User: The target is a solute-binding protein family 3/N-terminal domain-containing protein from Rhodospirillales.

Target sequence: MIKTLFCGWLFCFLTLGNVSALEFYTEDFPPYNYMEGKELKGIGPNIIRELSKEVGEEPKITVLPWARAYKYAQEIPEVGIFSIVRTPKREDVFHWVGPLYTVRIGLYAEKANKHLYQGTNEENLDQARKVGNIAVQLGGAGEELLTTLRFQNLNKIVNVNKAMFLLLKGRYDLLETSDAYMSYMAKEEGISVDVVSEIALIGQYDMYLAFSKSTPLEVVQKWQDALDRLRQRQSVGNPS

Starting minibinder: MNIVKVKSREELIEILKELSKVEGYDFTEKDLEKIADEIIKELEEVGEDEIEINTLADYLEIEQEKIKKEKEKKKKRR

This is the structural model for those sequences.
């Protein structure tokens, strides 16, 4: 009786313990990660799903406002966040897998104000430090990245999906964002992207998968090994 | 940098009313209540109870645009 109950109890416990659905957080950041109806699309989720197949896991991906996704990835044990910039401030907060892909980040103005930025990239950055306000995403990497570049005129916005509208309304002098996201916002608003201009390049940044610090290092390494194998297959399958 | 701590719905509505007046918006009390409820919901979703006053003004501008678009739709149906 005791051995049968122990085996039954252990089997139920092992069954519950063997169902592993790693949770991943990200934001709605088209075209990299975005909802189209009920379907989560973009290079970020696609890579996560490919890695999940390689490791034999079923991923659960939840799209949240970035600030909440970022907070959850710090506070919840054994979860991942993806499409995240790896910065010095973040380095010791997470375990990192990547890079997954690269994003080009710039500063954008209304086209009518382009004439204020007629110099070199460094001269335009100097001019940008003097404006009234620059919109950055609340909880995004933009505040840290621009602070490192000695900007002090940053406003953290919640409504990132309305950033282009707010820029065109004169709420902000500049917007920090990617060229691809700026193009997406223009399409969604039904306007030409030519109503804005990139006045300075901030840089090109690698986007990562980051695991909460509690994640066992063997799990982190398993996902990095899967990424390395995926990259090798892509390089051989498409050599040029 | 003016930070607003959101302590209550009623306090937020009063802040939005004053900000609306200063910025030159013409919102009804119902509009301001709707805006306040949206702000509270979005701050809760991101886990914050503070917001920059300039970011509060963004919600007013967005709502004004929604109202403008609704009026334009009604005009086109005629």
């Amino acid at each position: 009786m005791i051995k049968t109950l122990f085996c039954g109890w252990l089997f139920c416990f092992l069954t519950l313990g063997n169902v592993s659905a790693l949770e991943f957080y990200t934001e709605d950041f088209p075209p990299y990660n975005y909802m189209e109806g009920k379907e989560l699309k973009g290079i970020g989720p696609n890579i996560i799903r490919e890695l999940s197949k390689e490791v034999g896991e079923e991923p659960k991906i939840t799209v949240l406002p970035w600030a909440r996704a970022y907070k959850y990835a710090q506070e919840i044990p054994e979860v991942g966040i993806f499409s995240i910039v790896r910065t010095p401030k973040r380095e010791d907060v997470f375990h990192w897998v990547g890079p997954l892909y690269t994003v080009r980040i710039g500063l954008y103005a209304e086209k009518a104000n382009k004439h204020l930025y007629q110099g070199t990239n460094e001269e335009n950055l100097d001019q940008a430090r003097k404006v009234g306000n620059i919109a950055v995403q609340l909880g995004g990497a933009g505040e840290e990245l621009l602070t490192t570049l000695r900007f002090q005129n940053l406003n953290k916005i919640v409504n990132v999906n309305k950033a282009m509208f707010l820029l065109l309304k004169g709420r902000y002098d500049l917007l920090e964002t990617s060229d691809a996201y700026m193009s997406y916002m223009a399409k969604e608003e039904g306007i030409s992207v030519d109503v804005v201009s990139e006045i300075a390049l901030i840089g090109q940044y690698d986007m990562y998968l980051a695991f909460s610090k509690s994640t066992p290092l063997e799990v982190v390494q398993k996902w990095q090994d899967a990424l390395d194998r995926l990259r090798q297959r892509q390089s051989v399958g498409n050599p040029s | 940098m003016n930070i607003v701590k959101v302590k209550s719905r009623e306090e937020l509505i009063e802040i939005l009313k004053e900000l609306s007046k200063v910025e030159g918006y013409d919102f009804t009390e119902k509009d301001l209540e709707k805006i306040a409820d949206e702000i509270i919901k979005e701050l809760e979703e991101v886990g914050e109870d503070e917001i920059e006053i300039n970011t509060l003004a963004d919600y007013l501008e967005i709502e004004q645009e929604k109202i403008k678009k609704e009026k334009e739709k009604k005009k086109k149906r005629r």

All structures and binding outcomes here are computed predictions, not experimental measurements.

What happens when the binder takes Glu45Lys, Asn54Met, Glu61Met and Glu65Gly?

Reply: It is predicted to bind far worse. In the parent, Glu45's backbone hydrogen-bonds to target Arg68, Asn54 hydrogen-bonds to target Arg171, and Glu61 and Glu65 rest against target Phe165. Glu65 also forms a salt bridge with target Lys169. The variant cannot be placed reliably, so its contacts are unknown, but removing acids beside these basic residues may be costly.

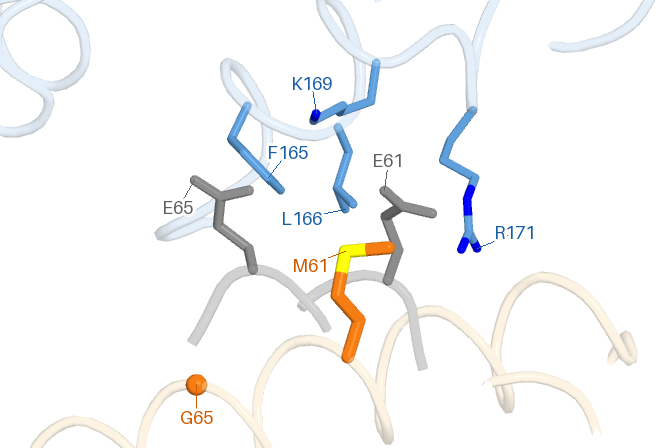
Glu61Met and Glu65Gly are shown with old side chains in gray, new ones in orange, and target Phe165, Lys169 and Arg171 in blue. Dashes in these pictures mark polar contacts in a single prediction; only those that persist from model to model count as bonds in the text.

User: What about Glu23Leu, Glu45Tyr, Glu52Asp and Lys69Arg?

Reply: These are predicted to impair binding severely. The parent's Glu45 and Glu52 hydrogen-bond to target Arg68 and Asn155 respectively, while Glu23 and Lys69 only graze the target. Without a dependable model of the new complex, no single mutation can be blamed.

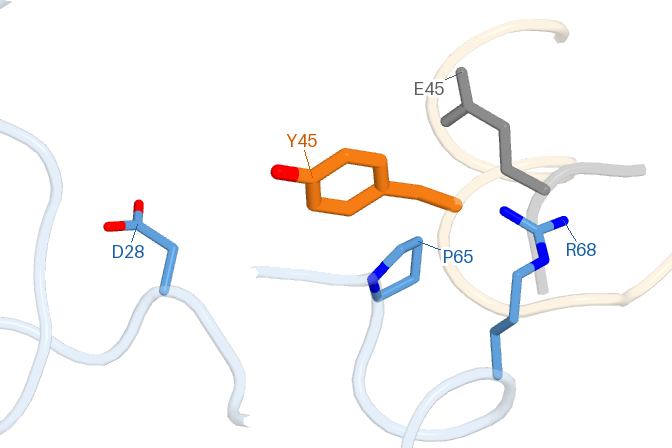
Glu45Tyr is shown with target Asp28, Pro65 and Arg68.

User: And Glu38Lys with Glu45Asp?

Reply: Predicted binding is about the same, so the starting design remains the parent. Both sit in the binder's second helix. Position 38 makes no lasting target contact either way, and Asp45 keeps the backbone hydrogen bond to target Arg68.

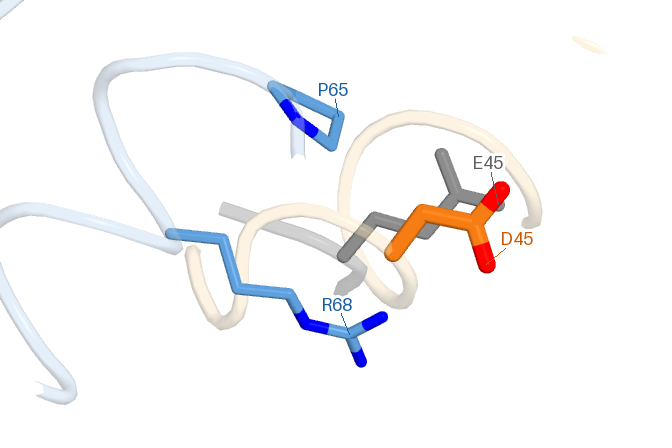
Glu45Asp is shown with target Pro65 and Arg68.

User: How do Tyr59Arg and Glu61Ile fare?

Reply: This third-helix pair is predicted to bind worse. Tyr59 lies against target Asn159, which Arg59 hardly reaches. Ile61 keeps the glutamate's neighbors and adds target Leu166. Some packing appears elsewhere too, but binder Glu52, Asn54 and Thr55 lose hydrogen bonds to target Asn155, Arg171 and Lys156 respectively, which may outweigh it.

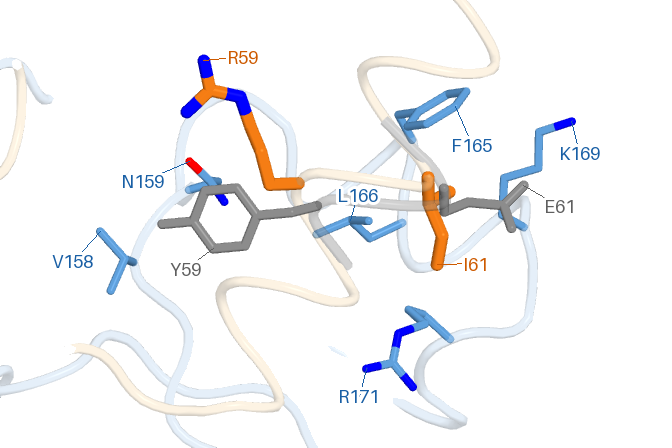
Glu61Ile and Tyr59Arg appear with target Asn159, Phe165, Leu166 and Arg171.

User: What if Glu38Lys and Glu45Asp come with Leu60Phe and Ile67Val?

Reply: The combination is predicted to improve binding, and all four mutations enter the new parent. Asp45 now adds a salt bridge to its backbone hydrogen bond with target Arg68. Binder positions 38, 60 and 67 have no stable target contact before or after. Since the first two mutations made little difference on their own, Phe60 or Val67 may help indirectly, perhaps by adjusting how the helices sit.

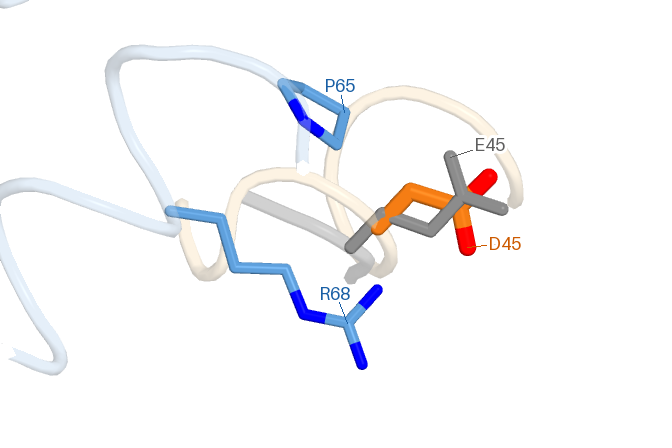
Glu45Asp appears beside target Pro65 and Arg68.

User: From that parent, what do Asp45Trp and Val46Asp do?

Reply: They are predicted to impair binding greatly. Trp45 gives up both the salt bridge and the hydrogen bond to target Arg68. Val46 nestles against target Pro65, whereas Asp46 merely brushes target Lys71. Losing a charge pair and a nonpolar contact plausibly costs more than the new packing by binder Leu43 and Glu44 returns.

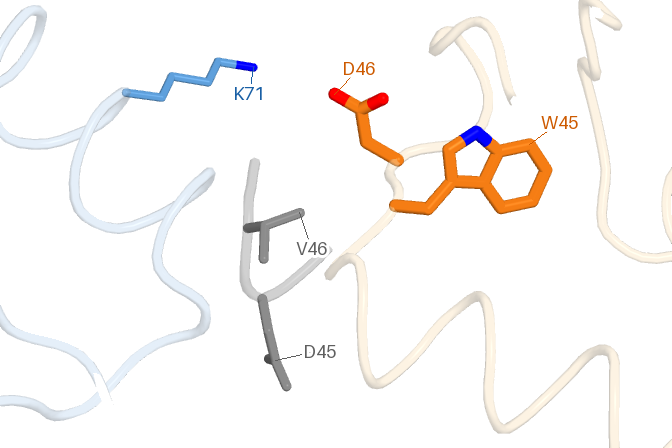
Val46Asp and Asp45Trp are shown with target Lys71, the old binder overlaid on the new pose.

User: How about Val46Leu, Ala57Glu, Glu61Asn and Glu65Ala?

Reply: Much worse binding is predicted, with no trustworthy placement of the binder. In the parent, Val46 meets target Pro65, Ala57 skims target Arg171, and both glutamates lean on target Phe165. Shorter residues at 61 and 65 may cover that ring poorly, though this trial cannot separate the causes.

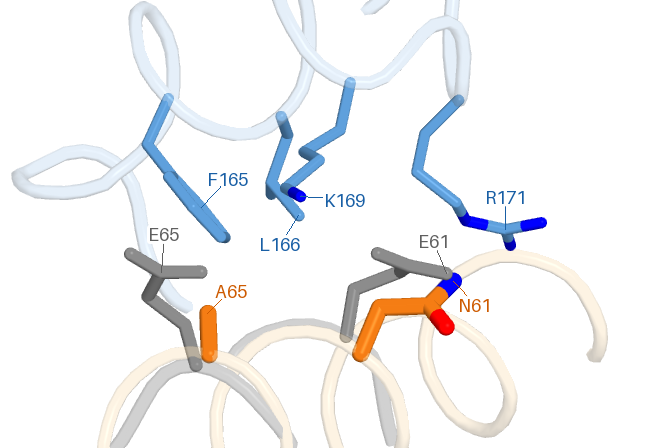
Glu61Asn and Glu65Ala are overlaid on the parent's pose, with target Phe165, Lys169 and Arg171.

User: What comes of Glu42Val, Glu48Ala, Glu52Ala and Asp58Trp?

Reply: This variant is predicted to bind far worse, and its position on the target is uncertain. The parent's Glu48 is peripheral, but Glu42 hydrogen-bonds to target Asn159, and Glu52 to target Asn155 and Lys156. Binder Asp58 pairs with target Arg171 and hydrogen-bonds to target Tyr172, a site that probably suits a bulky, uncharged tryptophan badly.

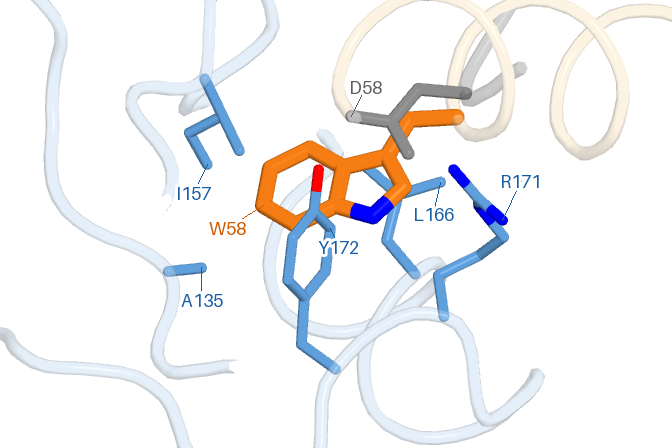
Asp58Trp is overlaid on the parent's pose, with target Leu166, Arg171 and Tyr172.

User: And Asp45Lys with Val46Ile?

Reply: Together they are predicted to impair binding. Lys45 loses the aspartate's hold on target Arg68, as might be expected between positive charges. Ile46 contacts target Leu138 instead of Pro65, so either mutation could contribute.

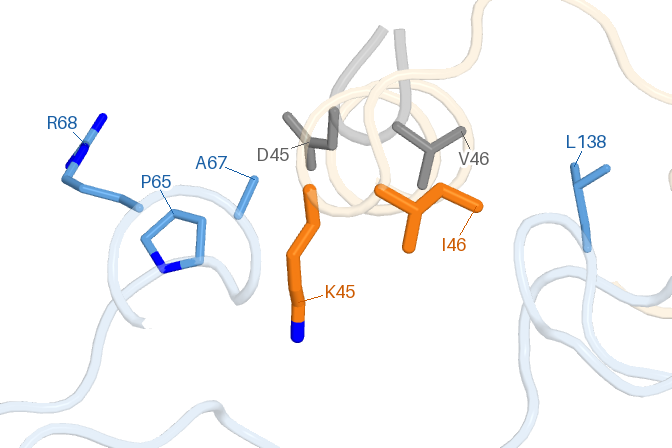
Val46Ile and Asp45Lys are shown with target Pro65, Arg68 and Leu138.

User: What about Asp45Glu with Glu48Lys?

Reply: Binding is predicted to be worse. Glu45 keeps the negative charge but lets go of target Arg68 and only skims target Pro65. In the binder's loop, Lys48 makes fuller contact with target Leu138 than Glu48 does. Glutamate at 45 engages Arg68 in the starting design, so its length alone is unlikely to explain this.

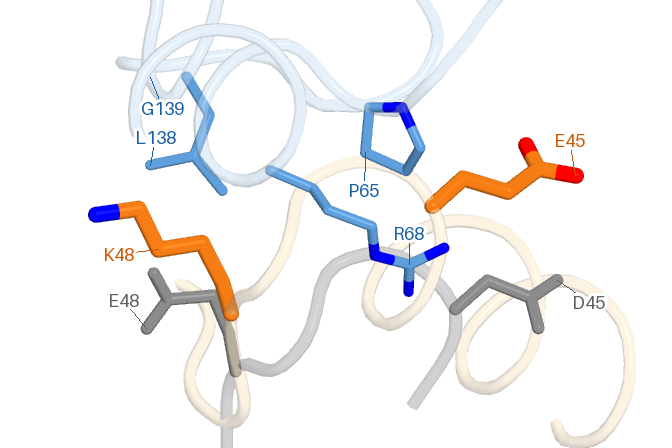
Asp45Glu and Glu48Lys appear with target Pro65, Arg68 and Leu138.

User: How does a trial of Gly47Ser, Glu52Asp, Tyr59Arg and Glu65Leu turn out?

Reply: It is predicted to bind much worse, and no reliable complex emerges. The parent's Gly47 backbone hydrogen-bonds to target Lys71, and serine might restrict that loop. Shortening binder Glu52 could also disturb its bonds to target Asn155 and Lys156. The other mutations alter a faint contact with target Val158 and Asn159 and a firmer one with Phe165.

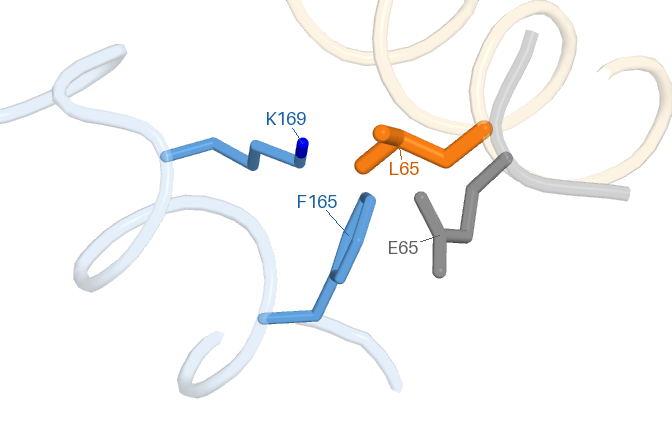
Glu65Leu is overlaid on the parent's pose, with target Phe165 and Lys169.

User: What do Glu52Asp, Asn54Gln, Ala57Lys and Glu65Asp do?

Reply: These are predicted to impair binding sharply. Glu52, on the binder's second strand, hydrogen-bonds to target Asn155 and the Lys156 backbone, whereas Asp52 scarcely reaches Asn155. Gln54 still bonds to target Arg171, and Asp65 still meets target Phe165. Lost reach at 52 is a plausible cause, although Lys57 also presses a positive side chain against Arg171.

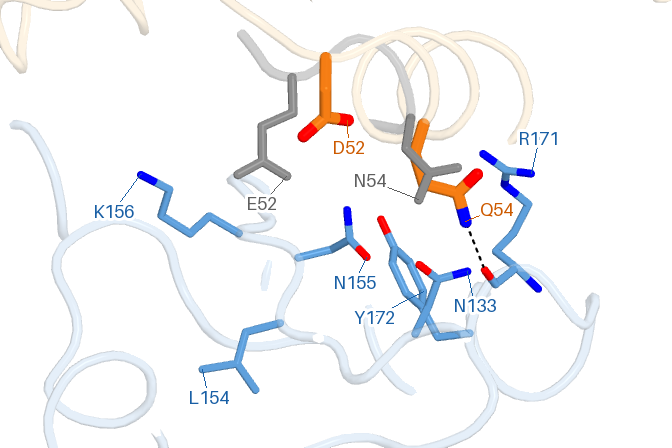
Asn54Gln and Glu52Asp are shown with target Asn155, Lys156 and Arg171.

User: And Glu42Ile with Tyr59Trp?

Reply: The pair is predicted to bind far worse. Ile42 trades a hydrogen bond to target Asn159 for nonpolar contact with target Val158, and Trp59 lies more closely against both than tyrosine does. Binder Glu52 also loses its packing against target Asn155. The added hydrophobic contact seems a poor substitute.

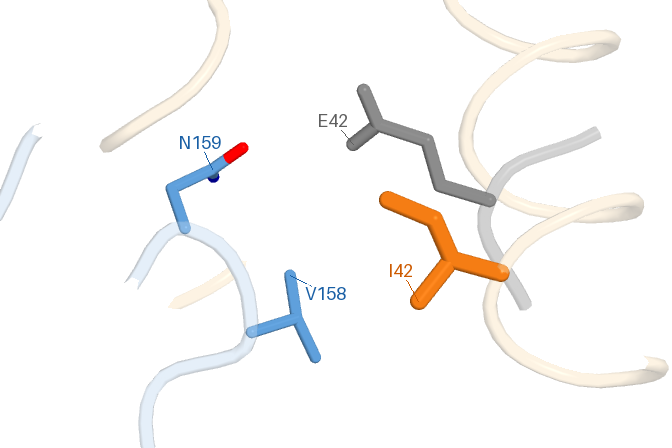
Glu42Ile appears with target Val158 and Asn159.

User: What happens with Glu42Asn and Glu61Gln?

Reply: Swapping these acids for amides is predicted to impair binding. Asn42 touches target Val158 instead of hydrogen-bonding to Asn159, and binder Glu52 again loses packing against target Asn155. Gln61 keeps target Phe165 and Arg171 as neighbors and adds Lys169. The missing hydrogen bond or the lost charges may be responsible.

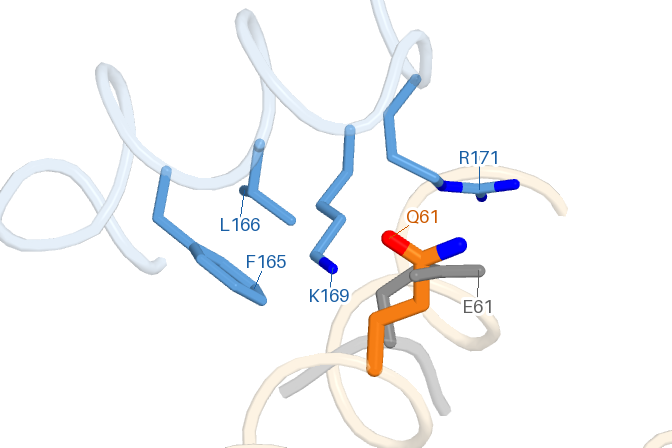
Glu61Gln is shown with target Phe165, Lys169 and Arg171.

User: How about Glu63Tyr and Lys68Gln?

Reply: This variant is predicted to bind better, and both mutations are kept. Neither position holds a steady target contact before or after. Elsewhere, binder Glu42 and Ile51 gain packing against target Asn159 and Val158, while binder Glu52 and Ile62 lose it against target Asn155 and Phe165. Binder Glu65 also nears the like-charged target Glu189. These mixed shifts do not clearly explain the gain.

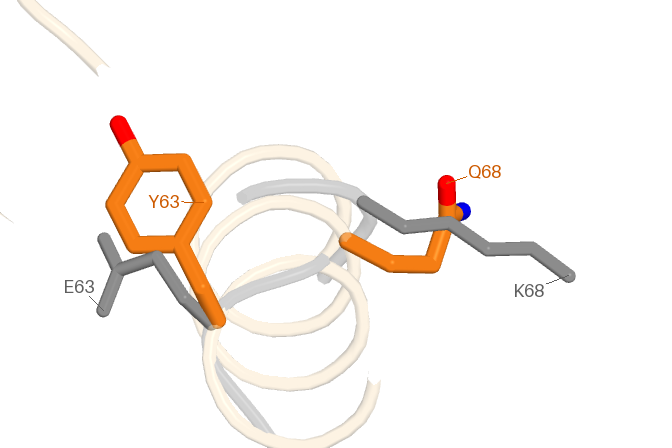
Lys68Gln and Glu63Tyr are shown, with no target residue close enough to draw.

User: Which design is best overall?

Reply: That last variant, which is predicted to bind far better than the start. It carries Glu38Lys, Glu45Asp, Leu60Phe, Glu63Tyr, Ile67Val and Lys68Gln.

Final sequence: MNIVKVKSREELIEILKELSKVEGYDFTEKDLEKIADKIIKELEDVGEDEIEINTLADYFEIYQEKVQKEKEKKKKRR

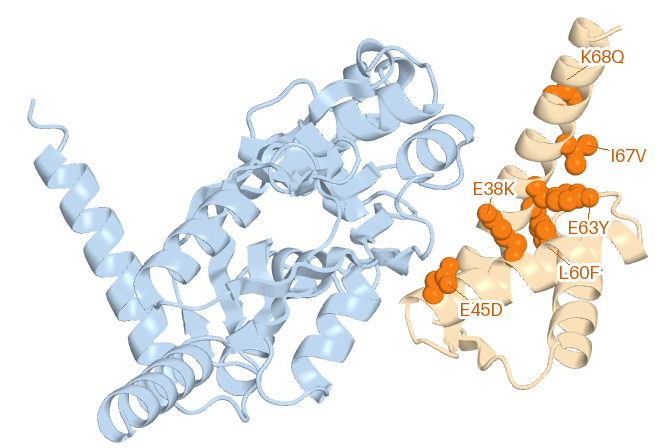
The final complex shows the target in pale blue and the binder in pale orange, with side chains that differ from the start as orange spheres.

User: What does this target want from a binder?

Reply: The predictions favor an acidic, hydrogen-bonding face with selective nonpolar packing. Binder Asp58 supplies a short acid for target Arg171 and Tyr172, supported by the polar Asn54. Binder Glu52 and Thr55 bond to the target strand around Asn155 and Lys156, and binder Glu42 reaches target Asn159. The backbones of binder Glu44 and Asp45 hold target Arg68.

For packing, the models place hydrophobic binder Ile51 against target Val158, and Ile62 against target Asn159 and Lys162. The long binder side chains Glu61 and Glu65 cover target Phe165, while Glu65 and Lys69 form salt bridges with target Lys162 and Glu189 respectively.

The predictions disfavor variants that shorten Glu52, put lysine or an aromatic at 45, replace Val46 or Tyr59, or remove the acids at 42, 58, 61 or 65, though these mutations always come in groups, so individual blame is an inference. They favor preserving that binding face while varying positions off it, such as 60, 63, 67 and 68.